Q: The target is a thioesterase from Sutterellaceae, and the binder is an 84-residue minibinder.

Target sequence: MSESKVFEYPVRVQWEDTDAGGVVYHANYIKFMERARSEALRADGLNQRKLEAEQGIVILVAELSIKYKRAAQLEDLLTVKTRVEKLGRASVVLNQSVWRGDELLTDGRVKVAAVKKAELKPVPLPAEIYDMFKAYVTEPES

Starting binder: GFALRIRRTGDSVELTLESRKDDDDDPASAPIVAVVIVHLDDGDIVLNVRIDFEGIDADELREARRAADALEDLGFSALRSLFQ

Structure prediction before any mutation:
């Protein structure tokens, strides 16, 4: 069993997410995963626009690996599950998966990095973001 | 802008996005902004993306991300047919 916390984000598939046959475009899973990451930060009180405005830091995807197993369809209720795989000083590797009930549809590995926007250089994760992700991997002993 | 190269190798397709700056005296040394690889793994489509932040600026990065999004929309559903 995973020793880390899982963040869950629901997505109801809408027409705009699908092709003419009612099947979700592959690119939209990436957007569902991005929304899930943003909502995980928001749930902890973190505001990415404020981060950029106050510190000049943005969180960008540096690496993405997605395996597409089953297609989602119009009206499906999906769950995006996000778990921290590896927490570094300037980056974090997340496992993000898209589920329909107990059926795994898409499995992903996403590396995001904190980057100083003006210089486009990696910088250490802001403390509040690092601490949020650390809480997802840390299980204290009783 | 950007230059796109497409290379098919066995059961994979590799797309390389290169930055085209105004000072491109040596096109062979143009920075690679992103690599997108699509391949099959036991019948499943696998997409890998790597974005190289070194050697590009913020505007180039935005353009590269926009291009990658458009590329995924244009070619993604059709890529499975390349492996049939």
């Amino acid at each position: 069993m995973s020793e880390s916390k899982v963040f869950e984000y629901p997505v109801r598939v809408q027409w705009e997410d699908t092709d003419a046959g009612g099947v979700v475009y592959h690119a939209n899973y990436i957007k569902f995963m991005e929304r899930a990451r943003s909502e995980a930060l928001r749930a902890d009180g973190l505001n990415q626009r404020k981060l950029e405005a106050e510190q000049g830091i943005v969180i960008l995807v540096a690496e993405l690996s997605i395996k597409y197993k089953r297609a989602a369809q119009l009206e499906d209720l999906l769950t995006v599950k996000t778990r921290v795989e590896k927490l570094g000083r300037a980056s974090v590797v997340l496992n993000q998966s898209v589920w329909r009930g107990d059926e795994l549809l898409t499995d992903g590995r996403v590396k995001v990095a904190a980057v100083k926007k003006a210089e486009l250089k990696p910088v250490p994760l802001p403390a509040e973001i690092y601490d949020m992700f650390k809480a997802y991997v840390t299980e204290p002993e009783s | 802008g950007f230059a796109l190269r497409i290379r098919r190798t066995g059961d994979s397709v590799e797309l390389t996005l290169e930055s085209r700056k105004d000072d491109d005296d040596d096109p062979a040394s143009a920075p690679i902004v992103a690599v997108v690889i699509v391949h099959l793994d036991d019948g499943d489509i696998v997409l890998n993306v790597r974005i190289d932040f070194e050697g590009i600026d913020a505007d180039e990065l935005r353009e590269a991300r926009r291009a990658a999004d458009a590329l995924e929309d244009l070619g993604f559903s059709a890529l499975r047919s390349l492996f049939q």

How does the starting design sit?

A: Its fourth strand pairs with a target strand: binder Ile45, Leu47, Val49 and Ile51 make backbone hydrogen bonds to target Tyr68, Ile66, Leu64 and Ala62. Binder Asp41 and Asp44 form salt bridges with target Lys67. Binder Phe53 rests on target Leu60, Val61 and Ala62, while the binder's helix reaches target Leu120 through Leu61, and His26 and Tyr68 through Phe76. All structures and binding outcomes here are computed, not measured.

Q: Would the mutant with F53Y, A58G and A64V be a stronger or a weaker candidate for binding?

A: Stronger, by prediction, so all three changes carry forward. Binder Tyr53 keeps the loop's contact with target Leu60 and Val61, trades Ala62 for Leu120, and hydrogen-bonds to the Val61 backbone. In the helix, Gly58 only grazes the target and Val64 has no lasting contact. Tyrosine's hydroxyl is a plausible contributor, but its effect is not isolated.

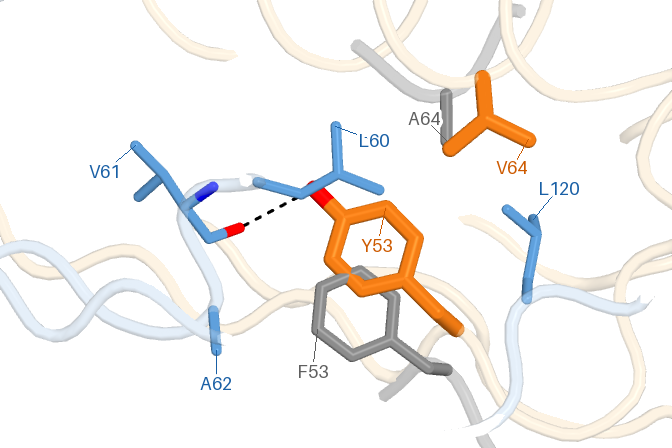
F53Y and A64V, with old side chains in gray, new ones in orange, and target Leu60, Val61, Ala62 and Leu120 in blue. Each close-up shows one of several predicted models, with close polar atoms joined by dashes; the discussion ignores those that don't recur across predictions.

Q: Sort D41E with D44E and I45L: stronger binder, weaker binder, or no change?

A: No change is predicted, so they are left behind. Binder Glu41 keeps the salt bridge to target Lys67, Glu44 moves from Lys67 to pair with Lys69, and Leu45 preserves isoleucine's contacts. The chemistry is much the same.

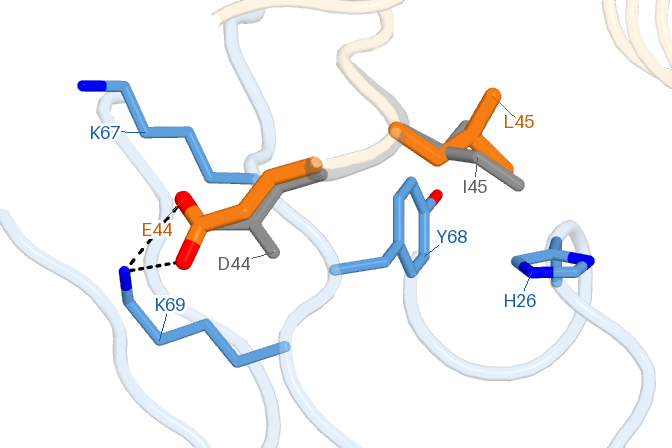
I45L and D44E with target His26, Lys67, Tyr68 and Lys69.

Q: Does Y53I with S77L favour or disfavour binding?

A: The pair is predicted to disfavour it and is dropped. Binder Ile53 touches target Val115 in place of Leu60, Val61 and Leu120, and the hydrogen bond disappears. Binder position 77, in the helix, only brushes target Tyr25 either way. Losing tyrosine is the likelier cause, though the changes come together.

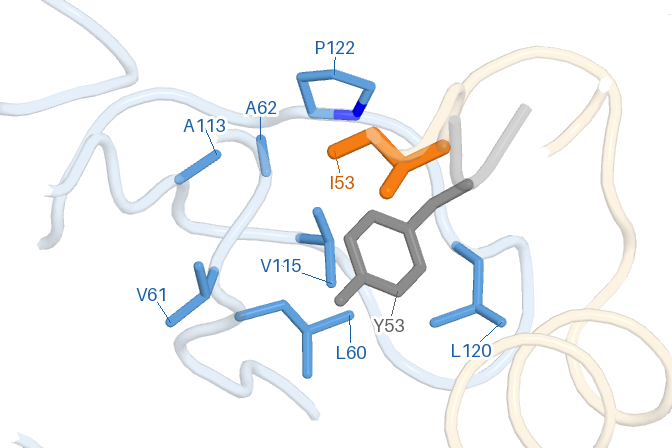
Y53I with target Leu60, Val61, Val115 and Leu120.

Q: Would I45L alone make a stronger or a weaker candidate?

A: Neither; it seems equivalent in the model and is not kept. Binder Leu45 lies against target His26 and Tyr68 and retains the backbone bond to Tyr68, as suits a hydrophobic residue of the same size.

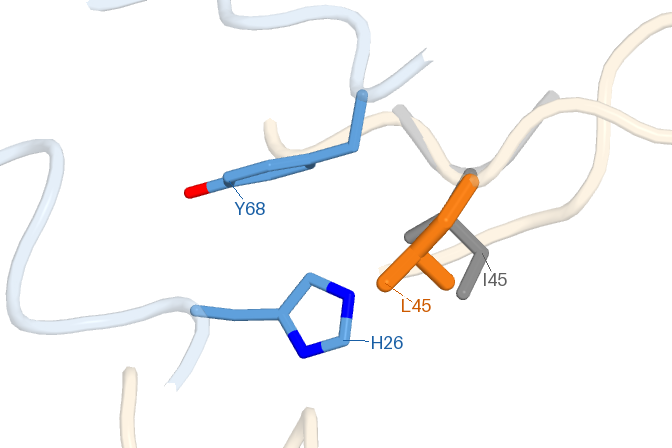
I45L with target His26 and Tyr68.

Q: Where does E54S with I56V fall: stronger, weaker or unchanged?

A: Stronger, as computed, and this becomes the best design so far. In the binder's loop, Glu54 skims target Leu120 and Pro122, whereas Ser54 has no persistent contact. Val56 rests on Leu120 as isoleucine does. Removing a charge beside nonpolar residues may help, but the contacts show no clear gain and neither change can take the credit.

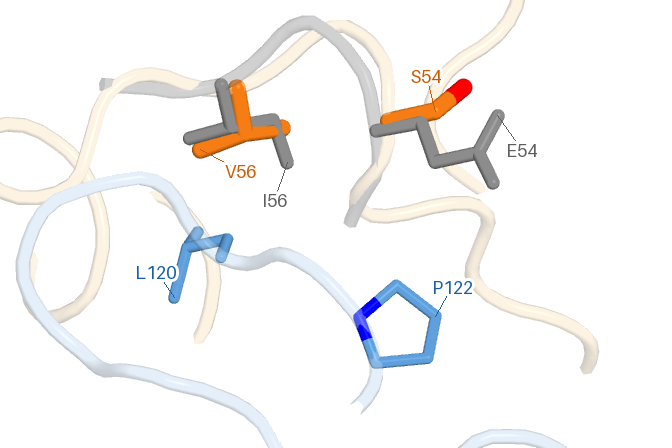
I56V and E54S with target Leu120 and Pro122.

Q: Comment on whether D44W favours or disfavours binding.

A: It disfavours predicted binding and is discarded. Binder Trp44, on the pairing strand, touches target Lys67 and Lys69 just as aspartate does. An acid probably suits these positive charges better than a bulky neutral ring.

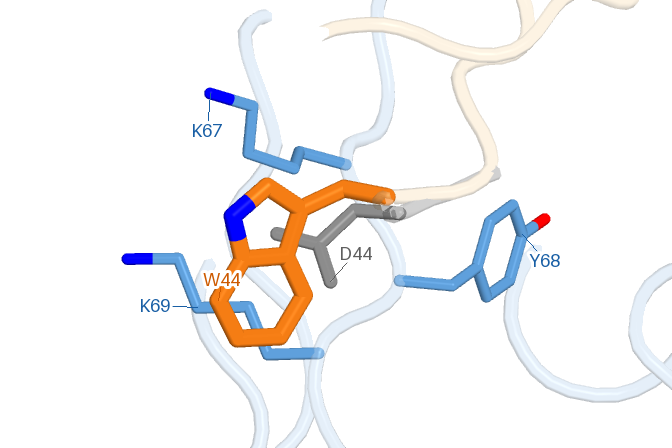
D44W with target Lys67, Tyr68 and Lys69.

Q: Would D41Y be a stronger or a weaker candidate?

A: Weaker, the prediction suggests, so Asp41 stays. On the binder's third strand, Tyr41 gives up the salt bridge to target Lys67 and hardly reaches it. Binder Asp44 gains a bridge to target Lys69, apparently without making up for the missing negative charge.

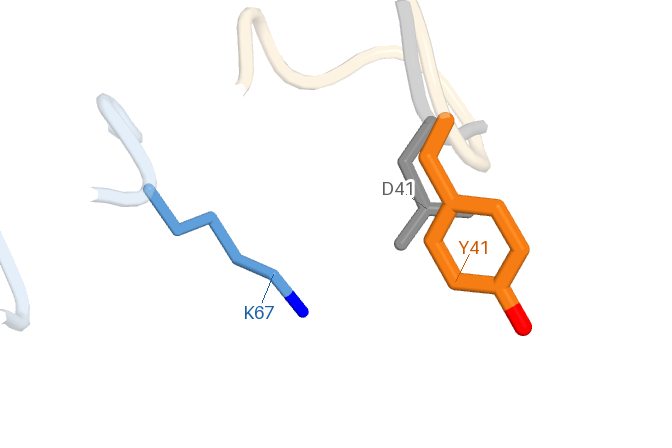
D41Y with target Lys67.

Q: Sort D41E with D44E into stronger, weaker or no change.

A: No change is expected, and the aspartates remain. Binder Glu41 loses the bridge to target Lys67, while Glu44 leaves Lys67 and forms one with Lys69. Keeping negative charge nearby may matter more than the exact pairing.

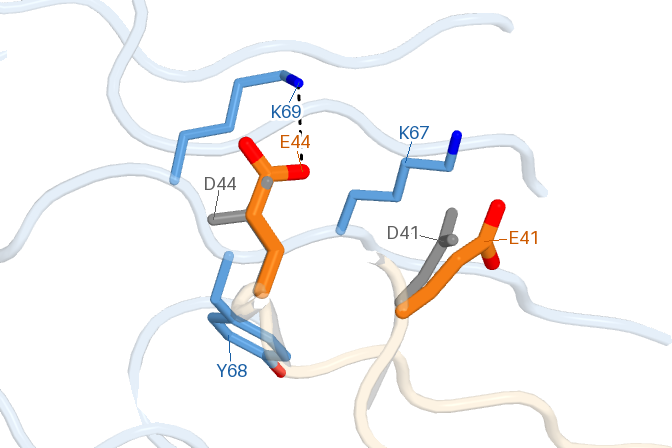
D44E and D41E with target Lys67, Tyr68 and Lys69.

Q: Does G58N with L61S favour or disfavour binding?

A: It disfavours binding in the model and is rejected. In the best design so far, binder Gly58 makes a backbone hydrogen bond to target Ala118; Asn58 touches Glu119 instead. Binder position 61 shifts from target Leu60 to Leu120. A small polar serine probably covers these leucines poorly, but either change could be responsible.

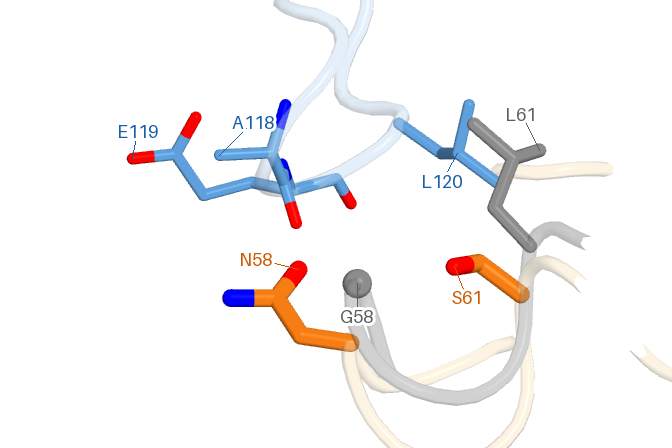
G58N and L61S, with the old binder laid onto the new pose, beside target Ala118, Glu119 and Leu120.

Q: Would F76Y make a stronger or a weaker candidate?

A: Neither, by prediction, so Phe76 stays. Binder Tyr76 still meets target His26 and Tyr68 but leaves Ala27. Binder Asp73 gains a hydrogen bond to His26, while some packing on target His26 and Ile30 is lost elsewhere. Either ring seems to fit.

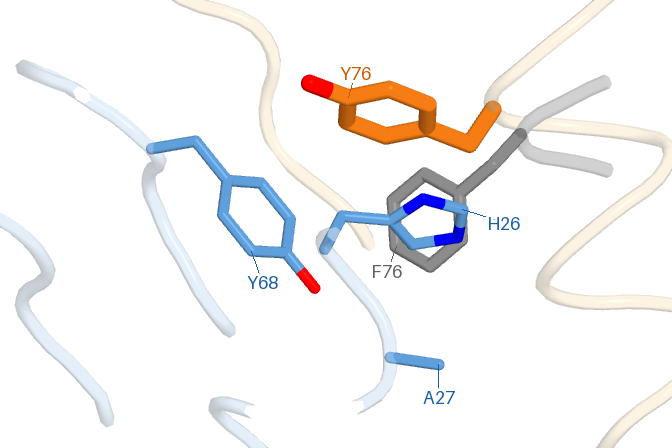
F76Y with target His26, Ala27 and Tyr68.

Q: Which bin does G58A belong in: stronger, weaker or no change?

A: No change, as modelled, and glycine is retained. Binder Ala58 leans on target Ala118 in place of the backbone hydrogen bond, suggesting that this bond is dispensable.

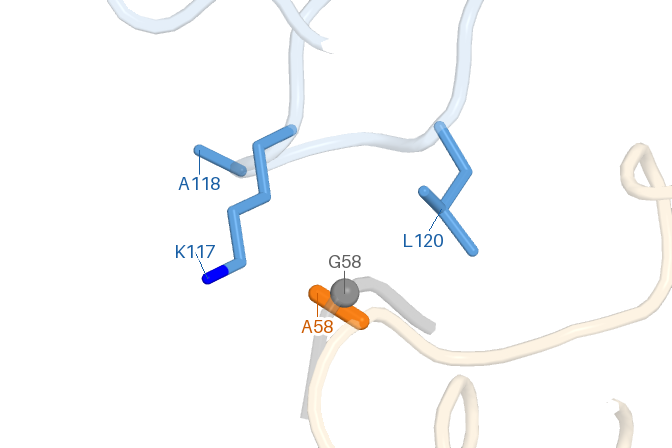
G58A with target Lys117, Ala118 and Leu120.

Q: Comment on whether Y53K favours or disfavours binding.

A: It strongly disfavours predicted binding and is dropped. Binder Tyr53 covers target Leu60 and Leu120 and bonds to the Val61 backbone. With lysine, the binder cannot be placed reliably, so its contacts are unknown. A flexible, charged side chain is probably a poor substitute for a ring on this nonpolar patch.

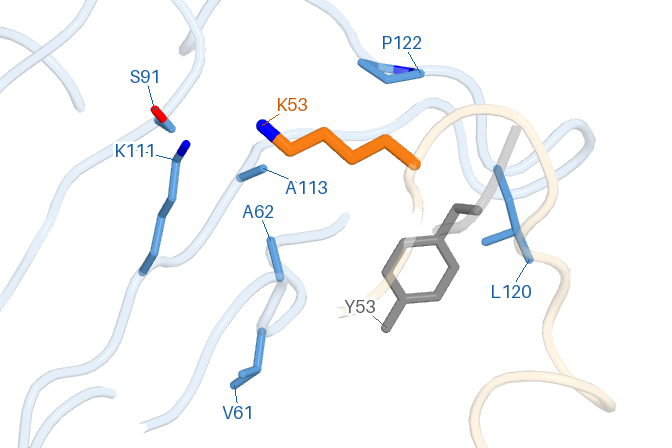
Y53K with target Val61, Ala62, Lys111 and Leu120.

Q: Would I45W, I51F and V56K together give a stronger or a weaker candidate?

A: Weaker, it seems from the prediction, and none is kept. Binder Trp45 holds target Tyr68 but loses His26. Binder Phe51 adds contact with target Val61 and Ala62, while Lys56 gives up valine's snug contact with target Leu120. The backbone pairing survives, so lost side-chain packing may be the cost, with no single change identifiable as the cause.

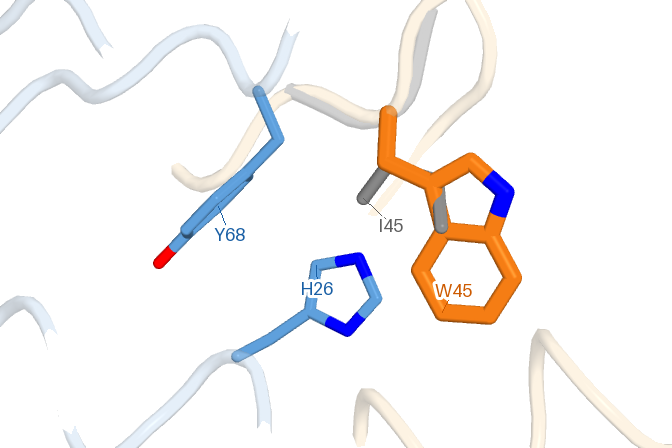
I45W with target His26 and Tyr68.

Q: Sort E72V: stronger binder, weaker binder, or no change?

A: A stronger binder is predicted, making this the best design so far. In the binder's helix, Glu72 presses on target Ile30, whereas Val72 only brushes Ala27 and Ile30. Added contact does not explain it; the benefit may come from taking a charge off a hydrophobic surface.

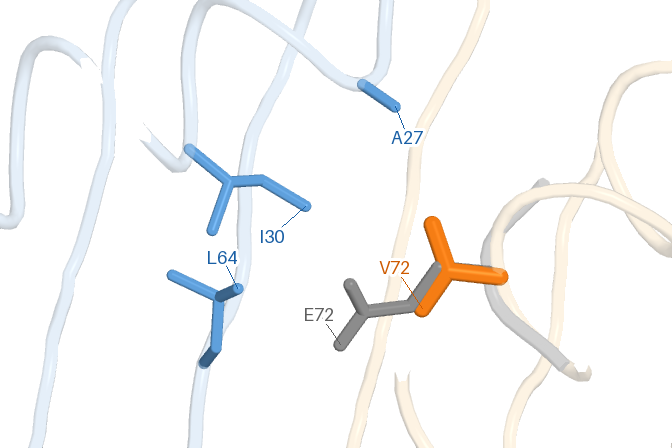
E72V with target Ala27, Ile30 and Leu64.

Q: Does D57L favour or disfavour binding?

A: It is predicted to do neither and is not adopted. Binder loop residue Asp57 scarcely touches target Ala118 and Leu120, and leucine only skims Leu120, so the position seems peripheral.

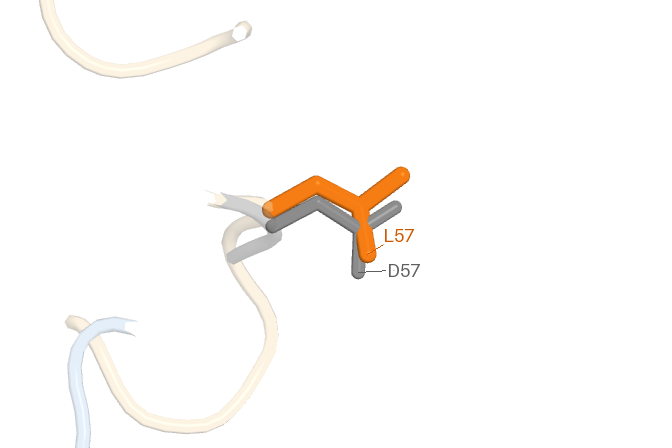
D57L, with no target residue close enough to be drawn.

Q: Would S12A, S19K and L79Y make a stronger or a weaker candidate?

A: Neither; the mutant is computed to be equivalent and is set aside. Binder positions 12 and 19, on the second strand, and 79, in the helix, make no consistent contact with the target before or after.

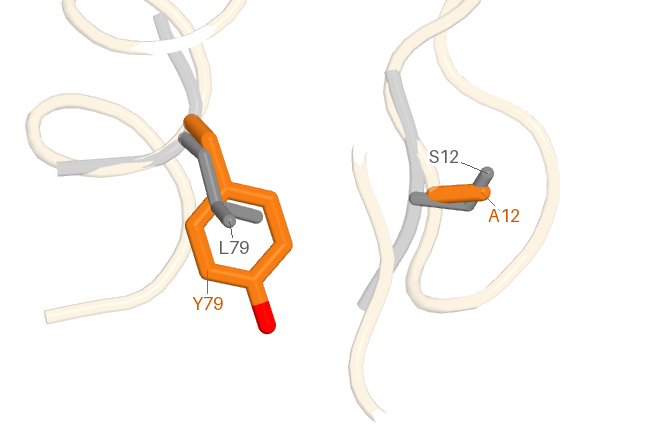
S12A and L79Y, with no target residue close enough to be drawn.

Q: Is D41E alone stronger, weaker or unchanged?

A: Unchanged, by prediction, so aspartate stays. Binder Glu41 loses the salt bridge and just grazes target Lys67. Since glutamate is tolerated where tyrosine is not, charge seems more important than that particular bridge.

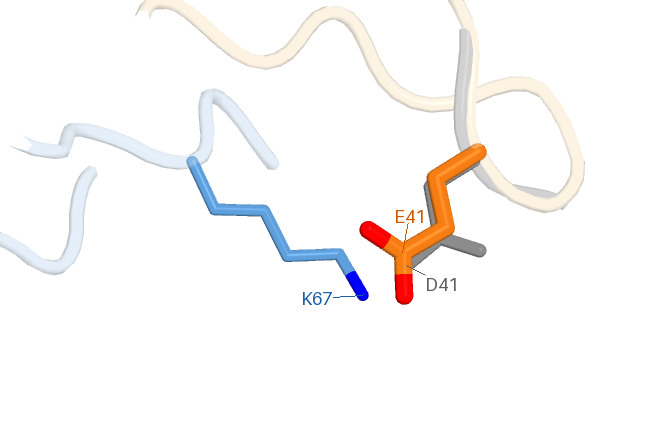
D41E with target Lys67.

Q: Does I45L favour or disfavour binding now that the binder has Val72?

A: Neither, the model indicates, and Ile45 remains. Leucine again reproduces the packing on target His26 and Tyr68 and the backbone bond to Tyr68.

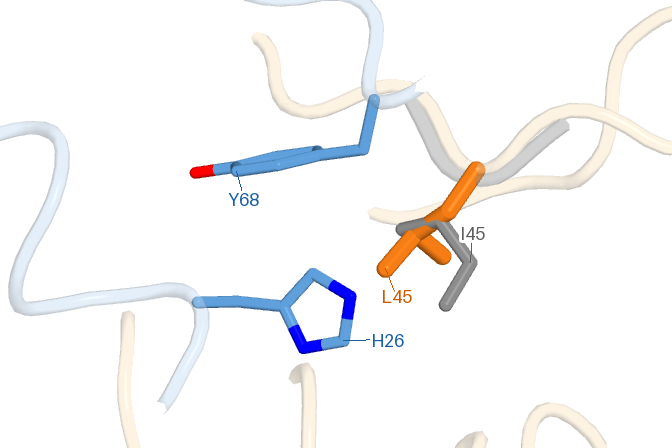
I45L with target His26 and Tyr68.

Q: Would I45W, L47Y and V49M give a stronger or a weaker candidate?

A: Weaker, as predicted, so they are dropped. Binder Trp45 loses the packing on target His26 and Tyr68, Tyr47 trades target Ile30 and Ile66 for Leu64, and Met49 keeps valine's contact with Leu64. Binder Asp44 also switches its bridge from target Lys67 to Lys69. The backbone bonds persist, so the larger side chains probably fit less well as a group.

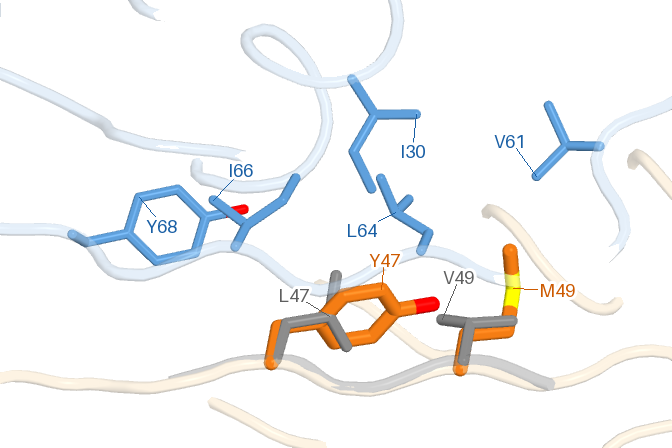
L47Y and V49M with target Ile30, Val61, Leu64, Ile66 and Tyr68.

Q: Which design is best overall?

A: The one carrying F53Y, E54S, I56V, A58G, A64V and E72V. It is predicted to bind far better than the start, with a confidently modelled interface.

Final binder: GFALRIRRTGDSVELTLESRKDDDDDPASAPIVAVVIVHLDDGDIVLNVRIDYSGVDGDELREVRRAADALVDLGFSALRSLFQ

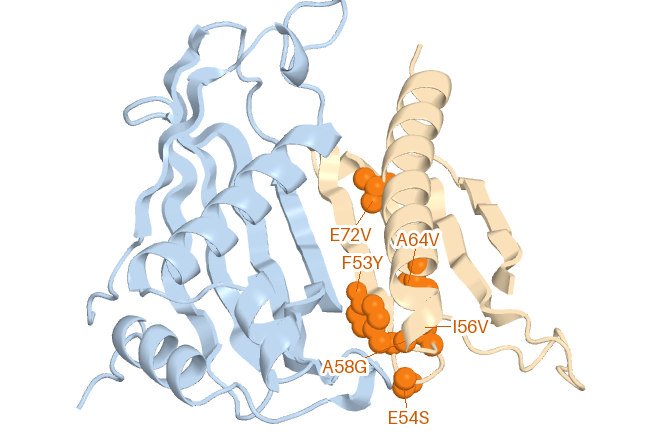
The whole final complex, with the target in pale blue, the binder in pale orange, and side chains that differ from the start as orange spheres.

Q: What does this target want from a binder?

A: The predictions favour a strand paired with target Ala62 through Tyr68, with moderately sized hydrophobic residues at binder positions 45, 47, 49 and 51. They favour acids at binder 41 and 44, facing target Lys67 and Lys69, and either phenylalanine or tyrosine at 76, against target His26 and Tyr68.

The patch around target Leu60 and Leu120 appears best served by binder Tyr53, which also bonds to the target's Val61 backbone, flanked by hydrophobic Val56 and Leu61, with glycine or alanine at 58. Valine is preferred to glutamate at binder 72, beside target Ile30.

The predictions argue against lysine at binder 53 above all, and against aromatic replacements for the acids at 41 and 44. Enlarging the pairing strand's hydrophobic residues also looks unfavourable, though that evidence comes only from combined changes.